The binder covers a patch of loops on an actinomycete ferredoxin, together with the adjoining short helix and the edge of a strand. Ferredoxins are small iron–sulfur proteins that carry electrons. The binder is a helical miniprotein of 79 residues that faces this patch with its third and fourth helices. Nothing here is measured at the bench: every structure and every effect comes from a computational prediction.

Target sequence: MAYVVTDACVDILDQSCVEECPVDCIYQGDRMMYIHPDECVDCGKCMTVCPSDAIHWEHKIPVDLAPFATAAVEFFEEHEDAAGGASSRGPVGVDHPLLRERRGTGED

Starting binder sequence: GKSSRERMAEVLSRFDSPESREFLRRAEAAGEEMDALMDLQIDVLIPLKRNPGLDDIHDRMAELMYEFTQEYMRVKAAQ

Here is the predicted structure of the unmutated complex.
């Protein structure tokens, strides 16, 4: 289980959550942040500081936002080098295909 | 009802270790200070997550932590 960033983060990228994560497991994509589900310790501190209310615990995520939990798993499967600490790894610079429709222009 | 400390103690009693005993001592010293309790609960969750034999205990602590964060946010919103 993990906490999950959802679409309320898209194009906002506040990143208050990054500074509060005790295990540094919140990685930057292009338009939103992604929480590594294997590194997350389920503490919820990121949820308490997100000004957009974009972060939900996987056990409590609204059904219509559940695709973002799957997207996080797939994101880190596709980007295996995004591990071991977000600050040392740096931004991944791309998003999960779930966000592709939201771009509309084909630009990254 | 039961305080966050009391509920945590019930869960941790199923996991007897020097670490869990030290956590309980620190939680008693913290009293009802929410920022201190937040930090202590995180300190417990990290080693529980990293030990596959303790998944049930981690899951129960994570549930309690979720309830704690809901109360934490409610208190902050009322200030």
């Amino acid at each position: 289980m993990a906490y999950v960033v959802t679409d309320a983060c898209v194009d906002i990228l506040d990143q208050s959550c990054v500074e509060e994560c005790p295990v540094d497991c919140i990685y930057q994509g292009d338009r939103m942040m992604y929480i590594h589900p294997d590194e997350c310790v389920d503490c919820g501190k990121c949820m308490t500081v997100c000004p957009s209310d974009a972060i939900h615990w996987e056990h409590k995520i609204p059904v219509d936002l559940a695709p973002f939990a799957t997207a996080a798993v797939e994101f880190f499967e596709e980007h295996e080098d995004a591990a071991g600490g977000a600050s040392s790894r740096g931004p991944v610079g791309v998003d999960h295909p779930l966000l592709r429709e939201r771009r509309g222009t084909g630009e990254d | 009802g039961k305080s966050s400390r009391e509920r945590m103690a019930e869960v941790l009693s199923r996991f007897d270790s020097p670490e869990s005993r030290e956590f309980l001592r620190r939680a008693e010293a913290a009293g009802e200070e929410m920022d201190a309790l937040m930090d202590l609960q995180i300190d417990v969750l990290i080693p529980l997550k990293r030990n596959p034999g303790l998944d049930d205990i981690h899951d129960r602590m994570a549930e309690l932590m979720y309830e704690f964060t809901q109360e934490y946010m409610r208190v902050k919103a009322a200030q």

The target's loop from Cys40 to Gly44 forms the middle of the patch, with Pro22, Val23 and Lys45 toward the binder's third helix and Met47, Thr48, Trp57 and Lys60 toward its fourth. Each round mutates the reference, meaning the best design so far, which is at first the starting binder. All mutations are in the binder.

Round 1 changes lysine 49 to glycine, glutamate 63 to glycine and tyrosine 66 to leucine. The variant's predicted affinity for the target decreases sharply, and no reliable pose emerges. In the reference, Lys49 hydrogen-bonds to the backbone of target Met1 and Cys40 and pairs with target Asp42. Binder Glu63 lies against target Trp57, and Tyr66 against target Met47, Trp57 and Lys60. Contacts are thus stripped from both helices, and the glycines may also loosen the helices themselves.

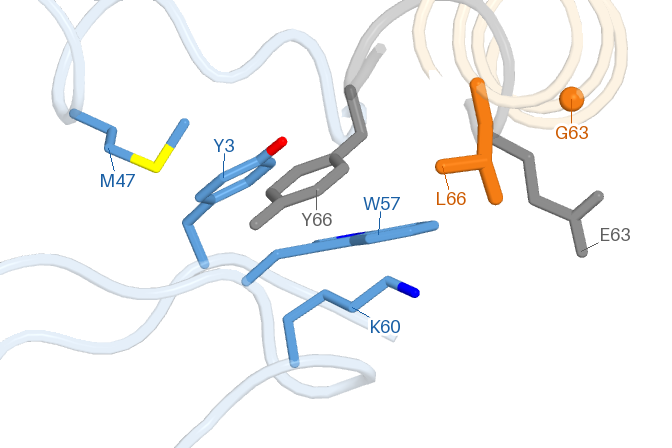
Tyrosine 66 to leucine and glutamate 63 to glycine, overlaid on the reference pose near target Met47, Trp57 and Lys60, with old side chains gray, new ones orange and target residues blue. Throughout, dashed lines are the polar contacts of just the one model drawn; the text counts only contacts that most of the models share.

Round 2 changes glutamate 33 to aspartate and threonine 69 to leucine. With these introduced, modelled affinity holds steady, and the reference stays. Position 33 lies in a loop with no lasting target contact. Leu69 keeps the threonine's contacts with target Gly44 and Thr48 and also reaches Met47. That gain may be offset elsewhere, since binder Asp39 loses its salt bridge to target Lys45 and binder Tyr72 leaves target Thr48.

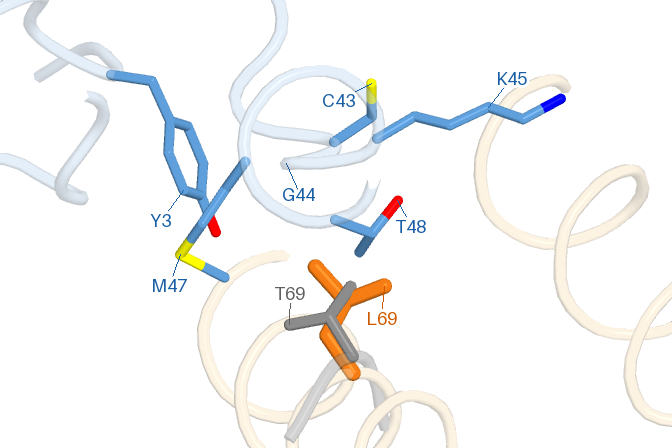
Threonine 69 to leucine beside target Gly44, Met47 and Thr48.

Round 3 changes glutamate 63 to valine, tyrosine 66 to histidine and tyrosine 72 to aspartate. The predicted outcome for engagement of the target is a loss. His66 gains a hydrogen bond to target Tyr3 but gives up Met47, Val63 only grazes target Trp57, and Asp72 does not reach target Thr48. The third helix also sheds contacts with target Cys43 and Lys45. One new hydrogen bond apparently cannot repay so much lost packing.

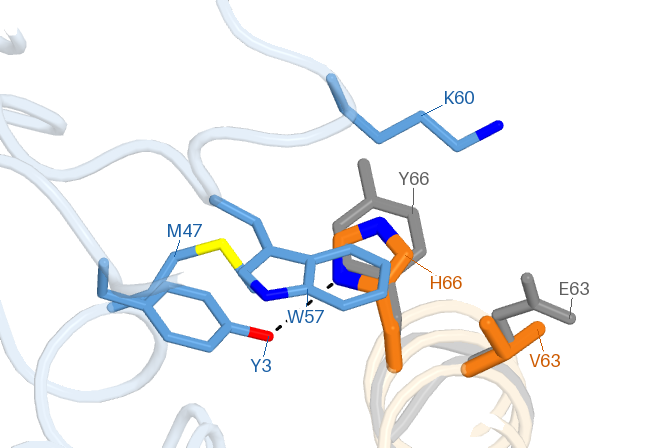
Tyrosine 66 to histidine and glutamate 63 to valine near target Tyr3, Met47, Trp57 and Lys60.

Round 4 changes isoleucine 42 to threonine and methionine 65 to asparagine. The pair is predicted to weaken affinity greatly, leaving no dependable pose. In the reference both residues rest on target Cys43, and Ile42 also touches target Pro22 and Lys45. Making both smaller and more polar may remove too much nonpolar contact in this setting.

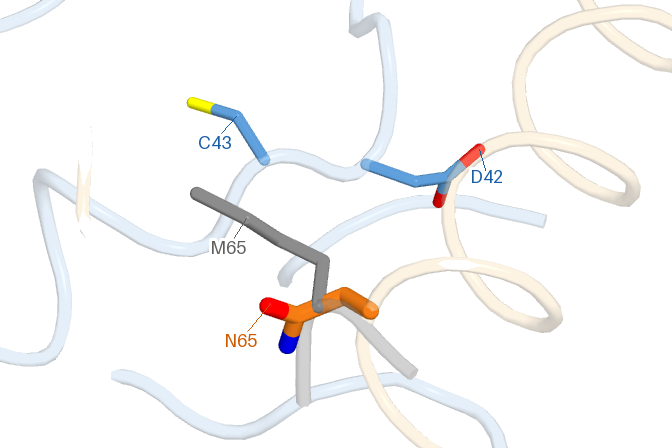
Methionine 65 to asparagine, overlaid on the reference pose beside target Asp42 and Cys43.

Round 5 changes methionine 38 to leucine and methionine 65 to asparagine. Set against the reference, this variant is computed to be a much weaker binder, again without a settled pose. The two methionines lie against target Lys45 and Cys43, respectively. Asn65 is shared with the previous round, which casts suspicion on it, although neither round tests it alone.

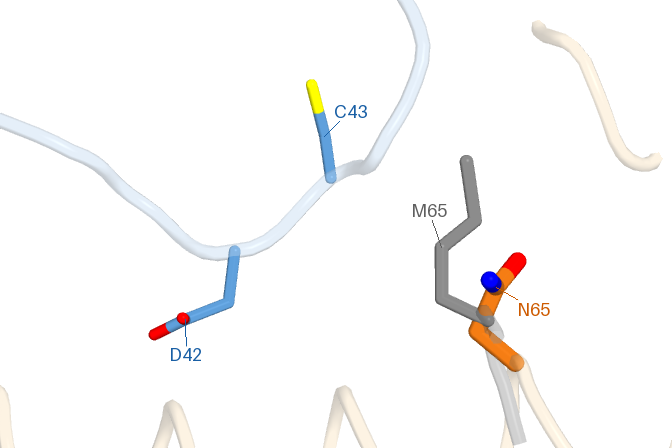
Methionine 65 to asparagine, placed on the reference pose next to target Asp42 and Cys43.

Round 6 changes isoleucine 46 to phenylalanine, histidine 58 to glutamine and alanine 62 to isoleucine. Predicted affinity decreases steeply, and the placement of the binder becomes uncertain. Binder Ile46 normally fits against target Val23 and Val41, His58 hydrogen-bonds to the backbone of target Val41, and Ala62 sits against target Trp57. The bulkier residues at 46 and 62 may crowd these sites.

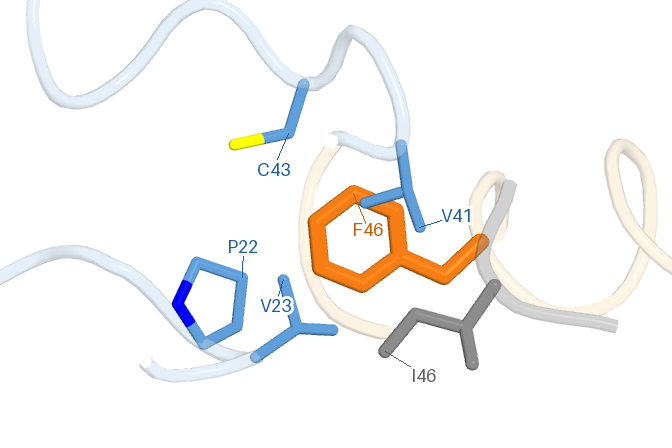
Isoleucine 46 to phenylalanine among target Pro22, Val23, Val41 and Cys43.

Round 7 changes isoleucine 42 to histidine and tyrosine 66 to lysine. With these in place, computed affinity falls a long way, and no pose is convincing. A polar ring may fit poorly where a branched side chain meets target Pro22, Cys43 and Lys45. Lysine at 66 also removes the aromatic face from target Met47 and Trp57 and could bring like charges together at target Lys60.

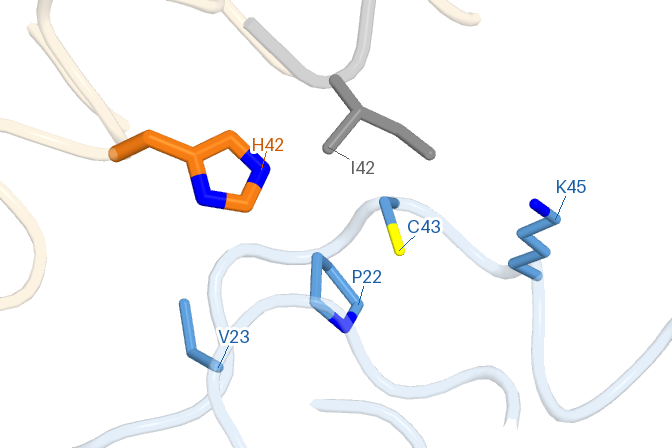
Isoleucine 42 to histidine, overlaid on the reference pose near target Pro22, Cys43 and Lys45.

Round 8 changes alanine 62 to isoleucine and threonine 69 to tyrosine. The modelled outcome is a large loss, with no trustworthy pose. Both mutations add bulk where the fourth helix approaches closely, at target Trp57 and at target Gly44 and Thr48. Leucine is accommodated at 69 in round 2, but a rigid ring may be too much, and Ile62 again appears in a much weaker prediction.

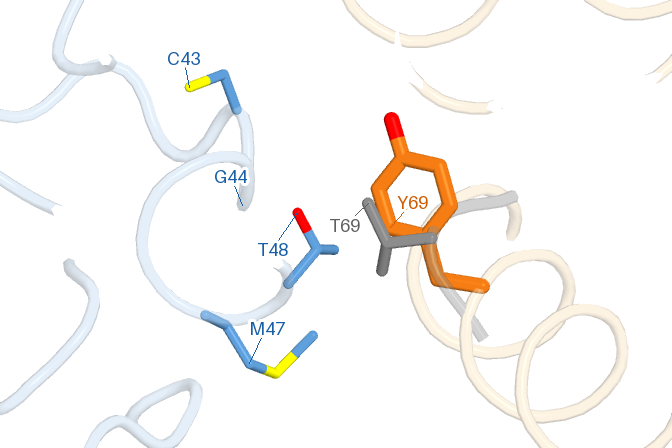
Threonine 69 to tyrosine near target Gly44, Met47 and Thr48.

Round 9 changes methionine 38 to leucine, methionine 65 to asparagine and threonine 69 to leucine. Together they improve predicted affinity, and the variant becomes the reference. Leu38 keeps the contact with target Lys45, Asn65 hydrogen-bonds to the backbone of target Cys43, and Leu69 spans target Gly44, Met47 and Thr48. The salt bridge from binder Asp39 is lost.

This variant differs from that of round 5 only by Leu69, so the leucine makes the difference here, although it brings no net gain in round 2. Plausibly its wider packing holds the helix where the short asparagine, one turn away, can reach the target's backbone.

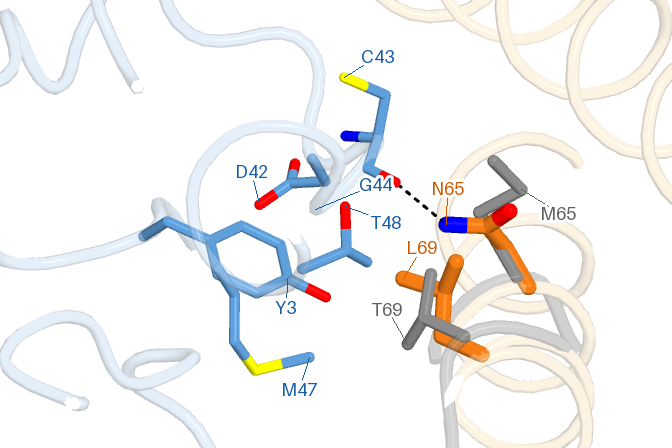
Threonine 69 to leucine and methionine 65 to asparagine along target Cys43, Gly44, Met47 and Thr48.

Round 10 changes isoleucine 46 to serine, leucine 69 to histidine and lysine 76 to leucine. Compared with the new reference, the variant is predicted to bind far more weakly and has no reliable pose. Binder Lys76 makes no regular target contact. The other two mutations put polar groups against target Val23 and Val41 and against target Gly44 and Met47, probably weakening the hold of each helix.

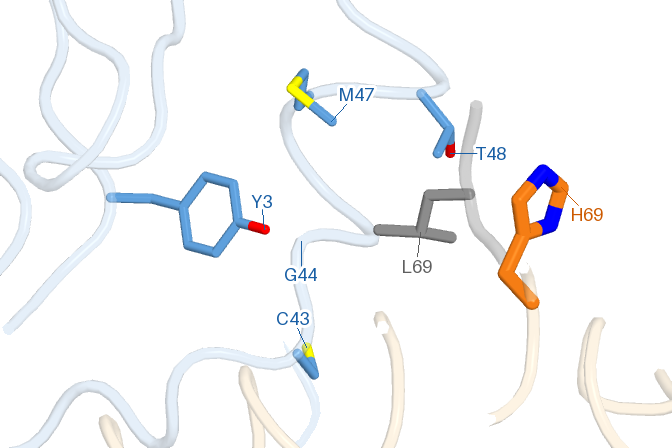
Leucine 69 to histidine, overlaid on the reference pose near target Gly44, Met47 and Thr48.

Round 11 changes leucine 38 to isoleucine and leucine 45 to glutamate. Computed affinity decreases drastically, and the binder finds no definite position. The first mutation alters only the branching of a side chain beside target Lys45. The second seems the likelier cause, because it puts a charge, which is costly to bury, where binder Leu45 covers target Cys43.

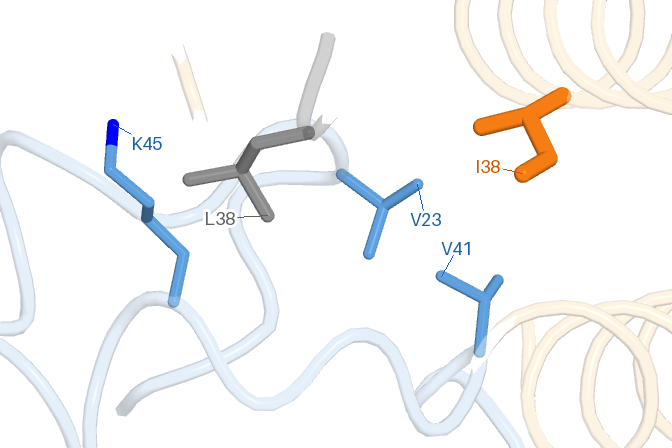
Leucine 38 to isoleucine, overlaid on the reference pose near target Val23, Val41 and Lys45.

Round 12 changes isoleucine 42 to threonine and proline 47 to phenylalanine. With these introduced, predicted affinity rises, and both are carried forward. Thr42, branched like isoleucine, keeps the contacts with target Pro22, Cys43 and Lys45. Binder Phe47 has no lasting target contact, but removing a proline may let the third helix settle differently: binder Ile46 now reaches target Pro22, and Asp39 regains its salt bridge to target Lys45. The credit cannot be divided, and the contrast with round 4 suggests that Thr42 depends on its surroundings.

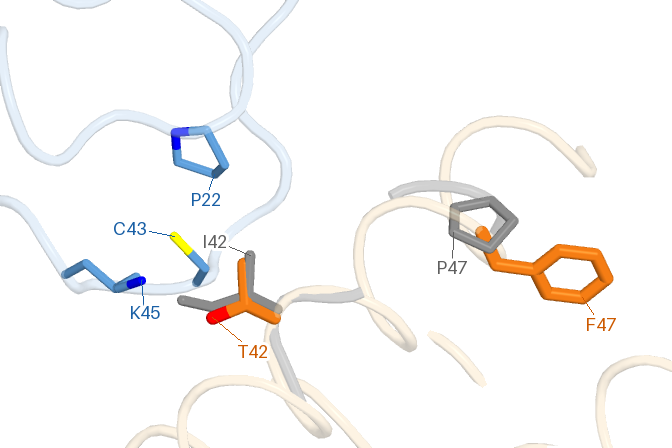
Isoleucine 42 to threonine and proline 47 to phenylalanine, with target Pro22, Cys43 and Lys45.

Round 13 changes lysine 49 to threonine and asparagine 65 to glutamate. The expected outcome for engagement is a loss. The new residues still touch target Val41 and Cys43, respectively, but the hydrogen bonds to the backbone of target Cys40, Asp42 and Cys43 disappear. Threonine is probably too short, and glutamate lacks the amide's hydrogen-bond donor. Binder Met73 also slips off target Met47.

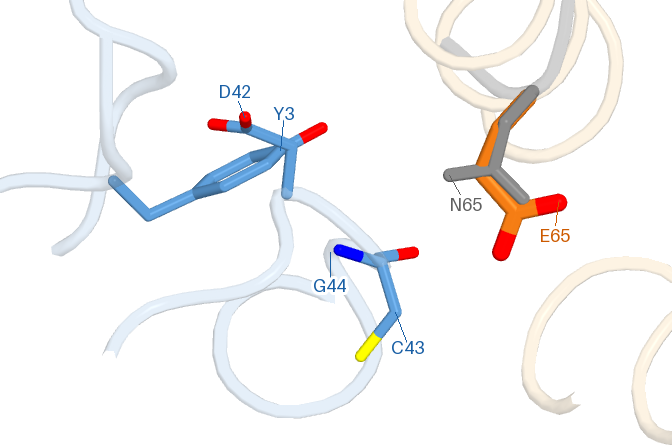
Asparagine 65 to glutamate beside target Asp42, Cys43 and Gly44.

Round 14 changes leucine 38 to glutamate, lysine 49 to arginine and tyrosine 72 to asparagine. These mutations weaken modelled affinity severely. Arg49 reproduces the lysine's contacts with target Cys40 and Val41, so the cause may lie elsewhere. Glu38 only brushes target Lys45 and forms no salt bridge, while Asn72 loses the tyrosine's faint contact with target Thr48. Binder Asn65 also loses its bond to the backbone of target Asp42, and Met73 its contact with target Met47.

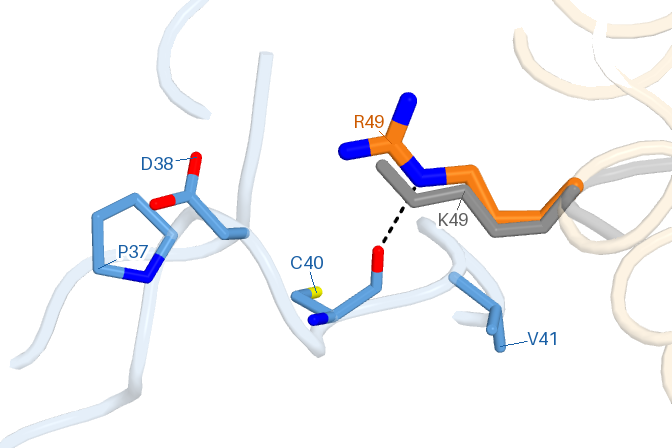
Lysine 49 to arginine near target Asp38, Cys40 and Val41.

Round 15 changes histidine 58 to phenylalanine and glutamate 63 to lysine. Beside the reference, the variant is a weaker binder in the prediction. Phe58 lies against target Val41 and Asp42 but cannot make the histidine's backbone hydrogen bond, a likely cost. Position 63 hardly meets target Trp57 before or after. Binder Ala62 leaves that tryptophan, and Tyr72 takes over from Leu69 at target Thr48.

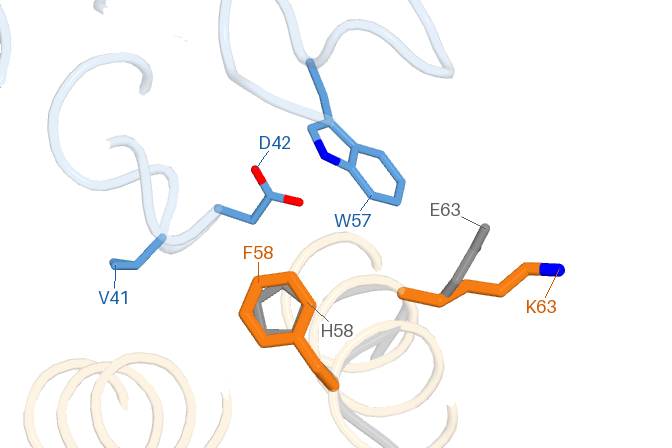
Histidine 58 to phenylalanine and glutamate 63 to lysine near target Val41, Asp42 and Trp57.

Round 16 changes lysine 2 to proline and methionine 8 to valine. Predicted affinity increases, and this variant becomes the reference. Neither position, one in the opening loop and one in the first helix, holds a contact with the target. Binder Tyr72 now rests on target Thr48, but the contacts do not otherwise explain the gain.

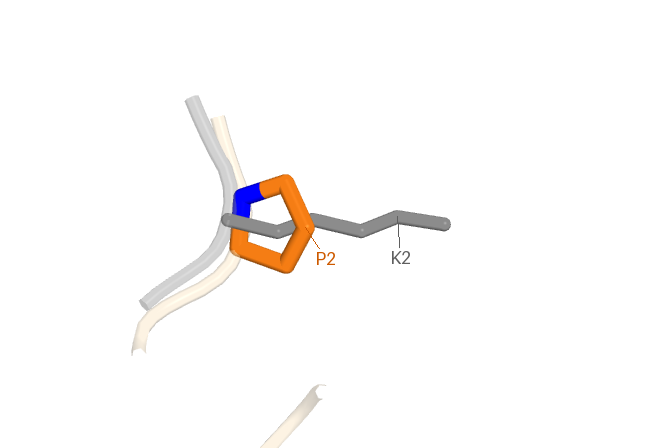
Lysine 2 to proline, with no target residue close enough to draw.

Round 17 changes asparagine 65 to isoleucine and tyrosine 66 to aspartate. With these present, computed affinity falls sharply. Ile65 cannot make the asparagine's hydrogen bond and scarcely touches target Cys43. Asp66 keeps target Trp57 and forms a salt bridge with Lys60, but abandons Met47. Binder Leu38 and Tyr72 also lose their contacts. As in round 3, a new polar interaction at 66 appears not to cover the losses around it.

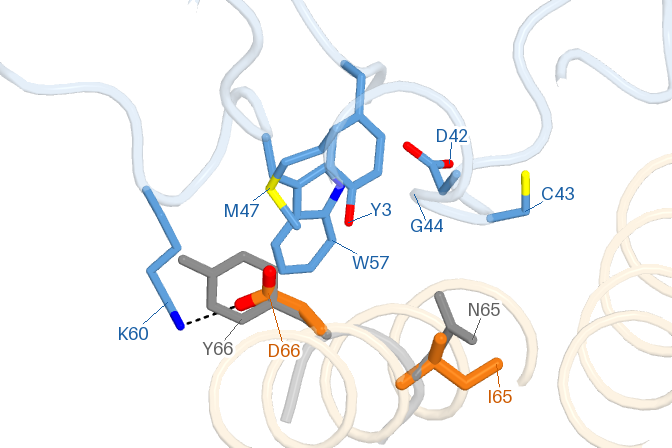
Tyrosine 66 to aspartate and asparagine 65 to isoleucine near target Cys43, Met47, Trp57 and Lys60.

Round 18 changes serine 4 to methionine, serine 20 to arginine and aspartate 55 to arginine. The predicted outcome is a loss of engagement. None of these positions has a persistent target contact before or after, and binder Glu63 even gains one with target Trp57. The contacts leave this result unexplained.

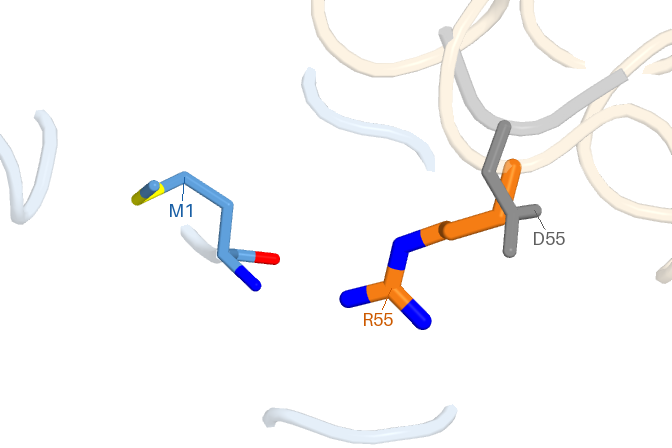
Aspartate 55 to arginine near target Met1.

Round 19 changes aspartate 39 to proline and arginine 50 to proline. The pair leaves predicted affinity about as it is, and the reference stays. Position 50 has no regular target contact, but Pro39 gives up the salt bridge to target Lys45, and binder Leu38, Ile46 and Tyr72 lose contacts with target Lys45, Val23 and Thr48, respectively. These interactions seem dispensable here, although such tolerance of two prolines in a helix is surprising.

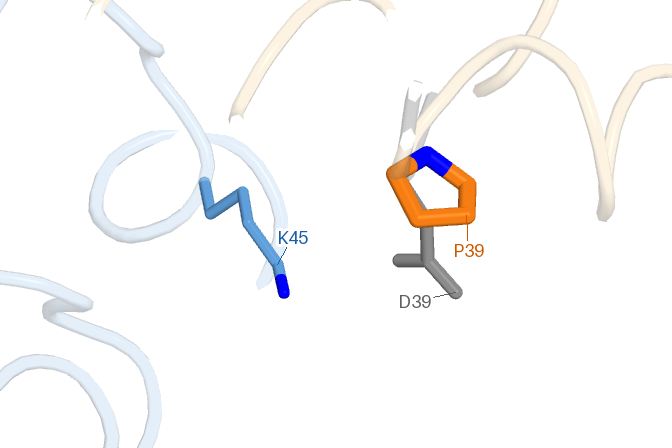
Aspartate 39 to proline beside target Lys45.

The best design is the reference from round 16. It carries Pro2, Val8, Leu38, Thr42, Phe47, Asn65 and Leu69, has a confidently modelled interface, and is predicted to bind far better than the starting binder.

Final binder sequence: GPSSRERVAEVLSRFDSPESREFLRRAEAAGEEMDALLDLQTDVLIFLKRNPGLDDIHDRMAELNYEFLQEYMRVKAAQ

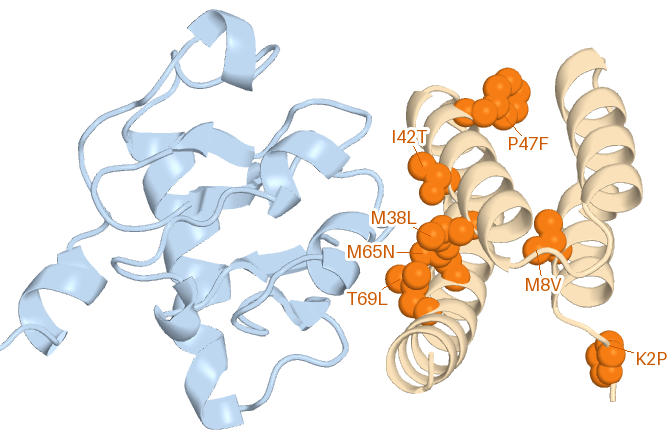
The whole final complex, with the target pale blue, the binder pale orange and the side chains that differ from the start as orange spheres.

For this target, the predictions favor hydrogen bonds to the backbone of its central loop, surrounded by close, mostly nonpolar packing. Binder Lys49, His58 and Asn65 supply those bonds to target Cys40, Val41 and Cys43, with the asparagine favored only in the company of Leu69. On the third helix, the favored set is leucine at 38 against target Lys45, a compact branched residue at 42, leucine at 45 over target Cys43, and isoleucine at 46 against target Pro22, Val23 and Val41. On the fourth, it is a small residue at 62 beside target Trp57, tyrosine at 66 across target Met47, Trp57 and Lys60, and leucine at 69 over target Gly44 and Met47, with binder Tyr72 and Met73 covering target Thr48.

Because the mutations come in groups, the cautions are inferences. The predictions disfavor added bulk at binder position 62, rings at 42, 46 and 69, charges at 38, 45 and 66, and removal of the side chains that bond to the target's backbone. Salt bridges to the target's lysines appear to count for less than a close fit around its loop.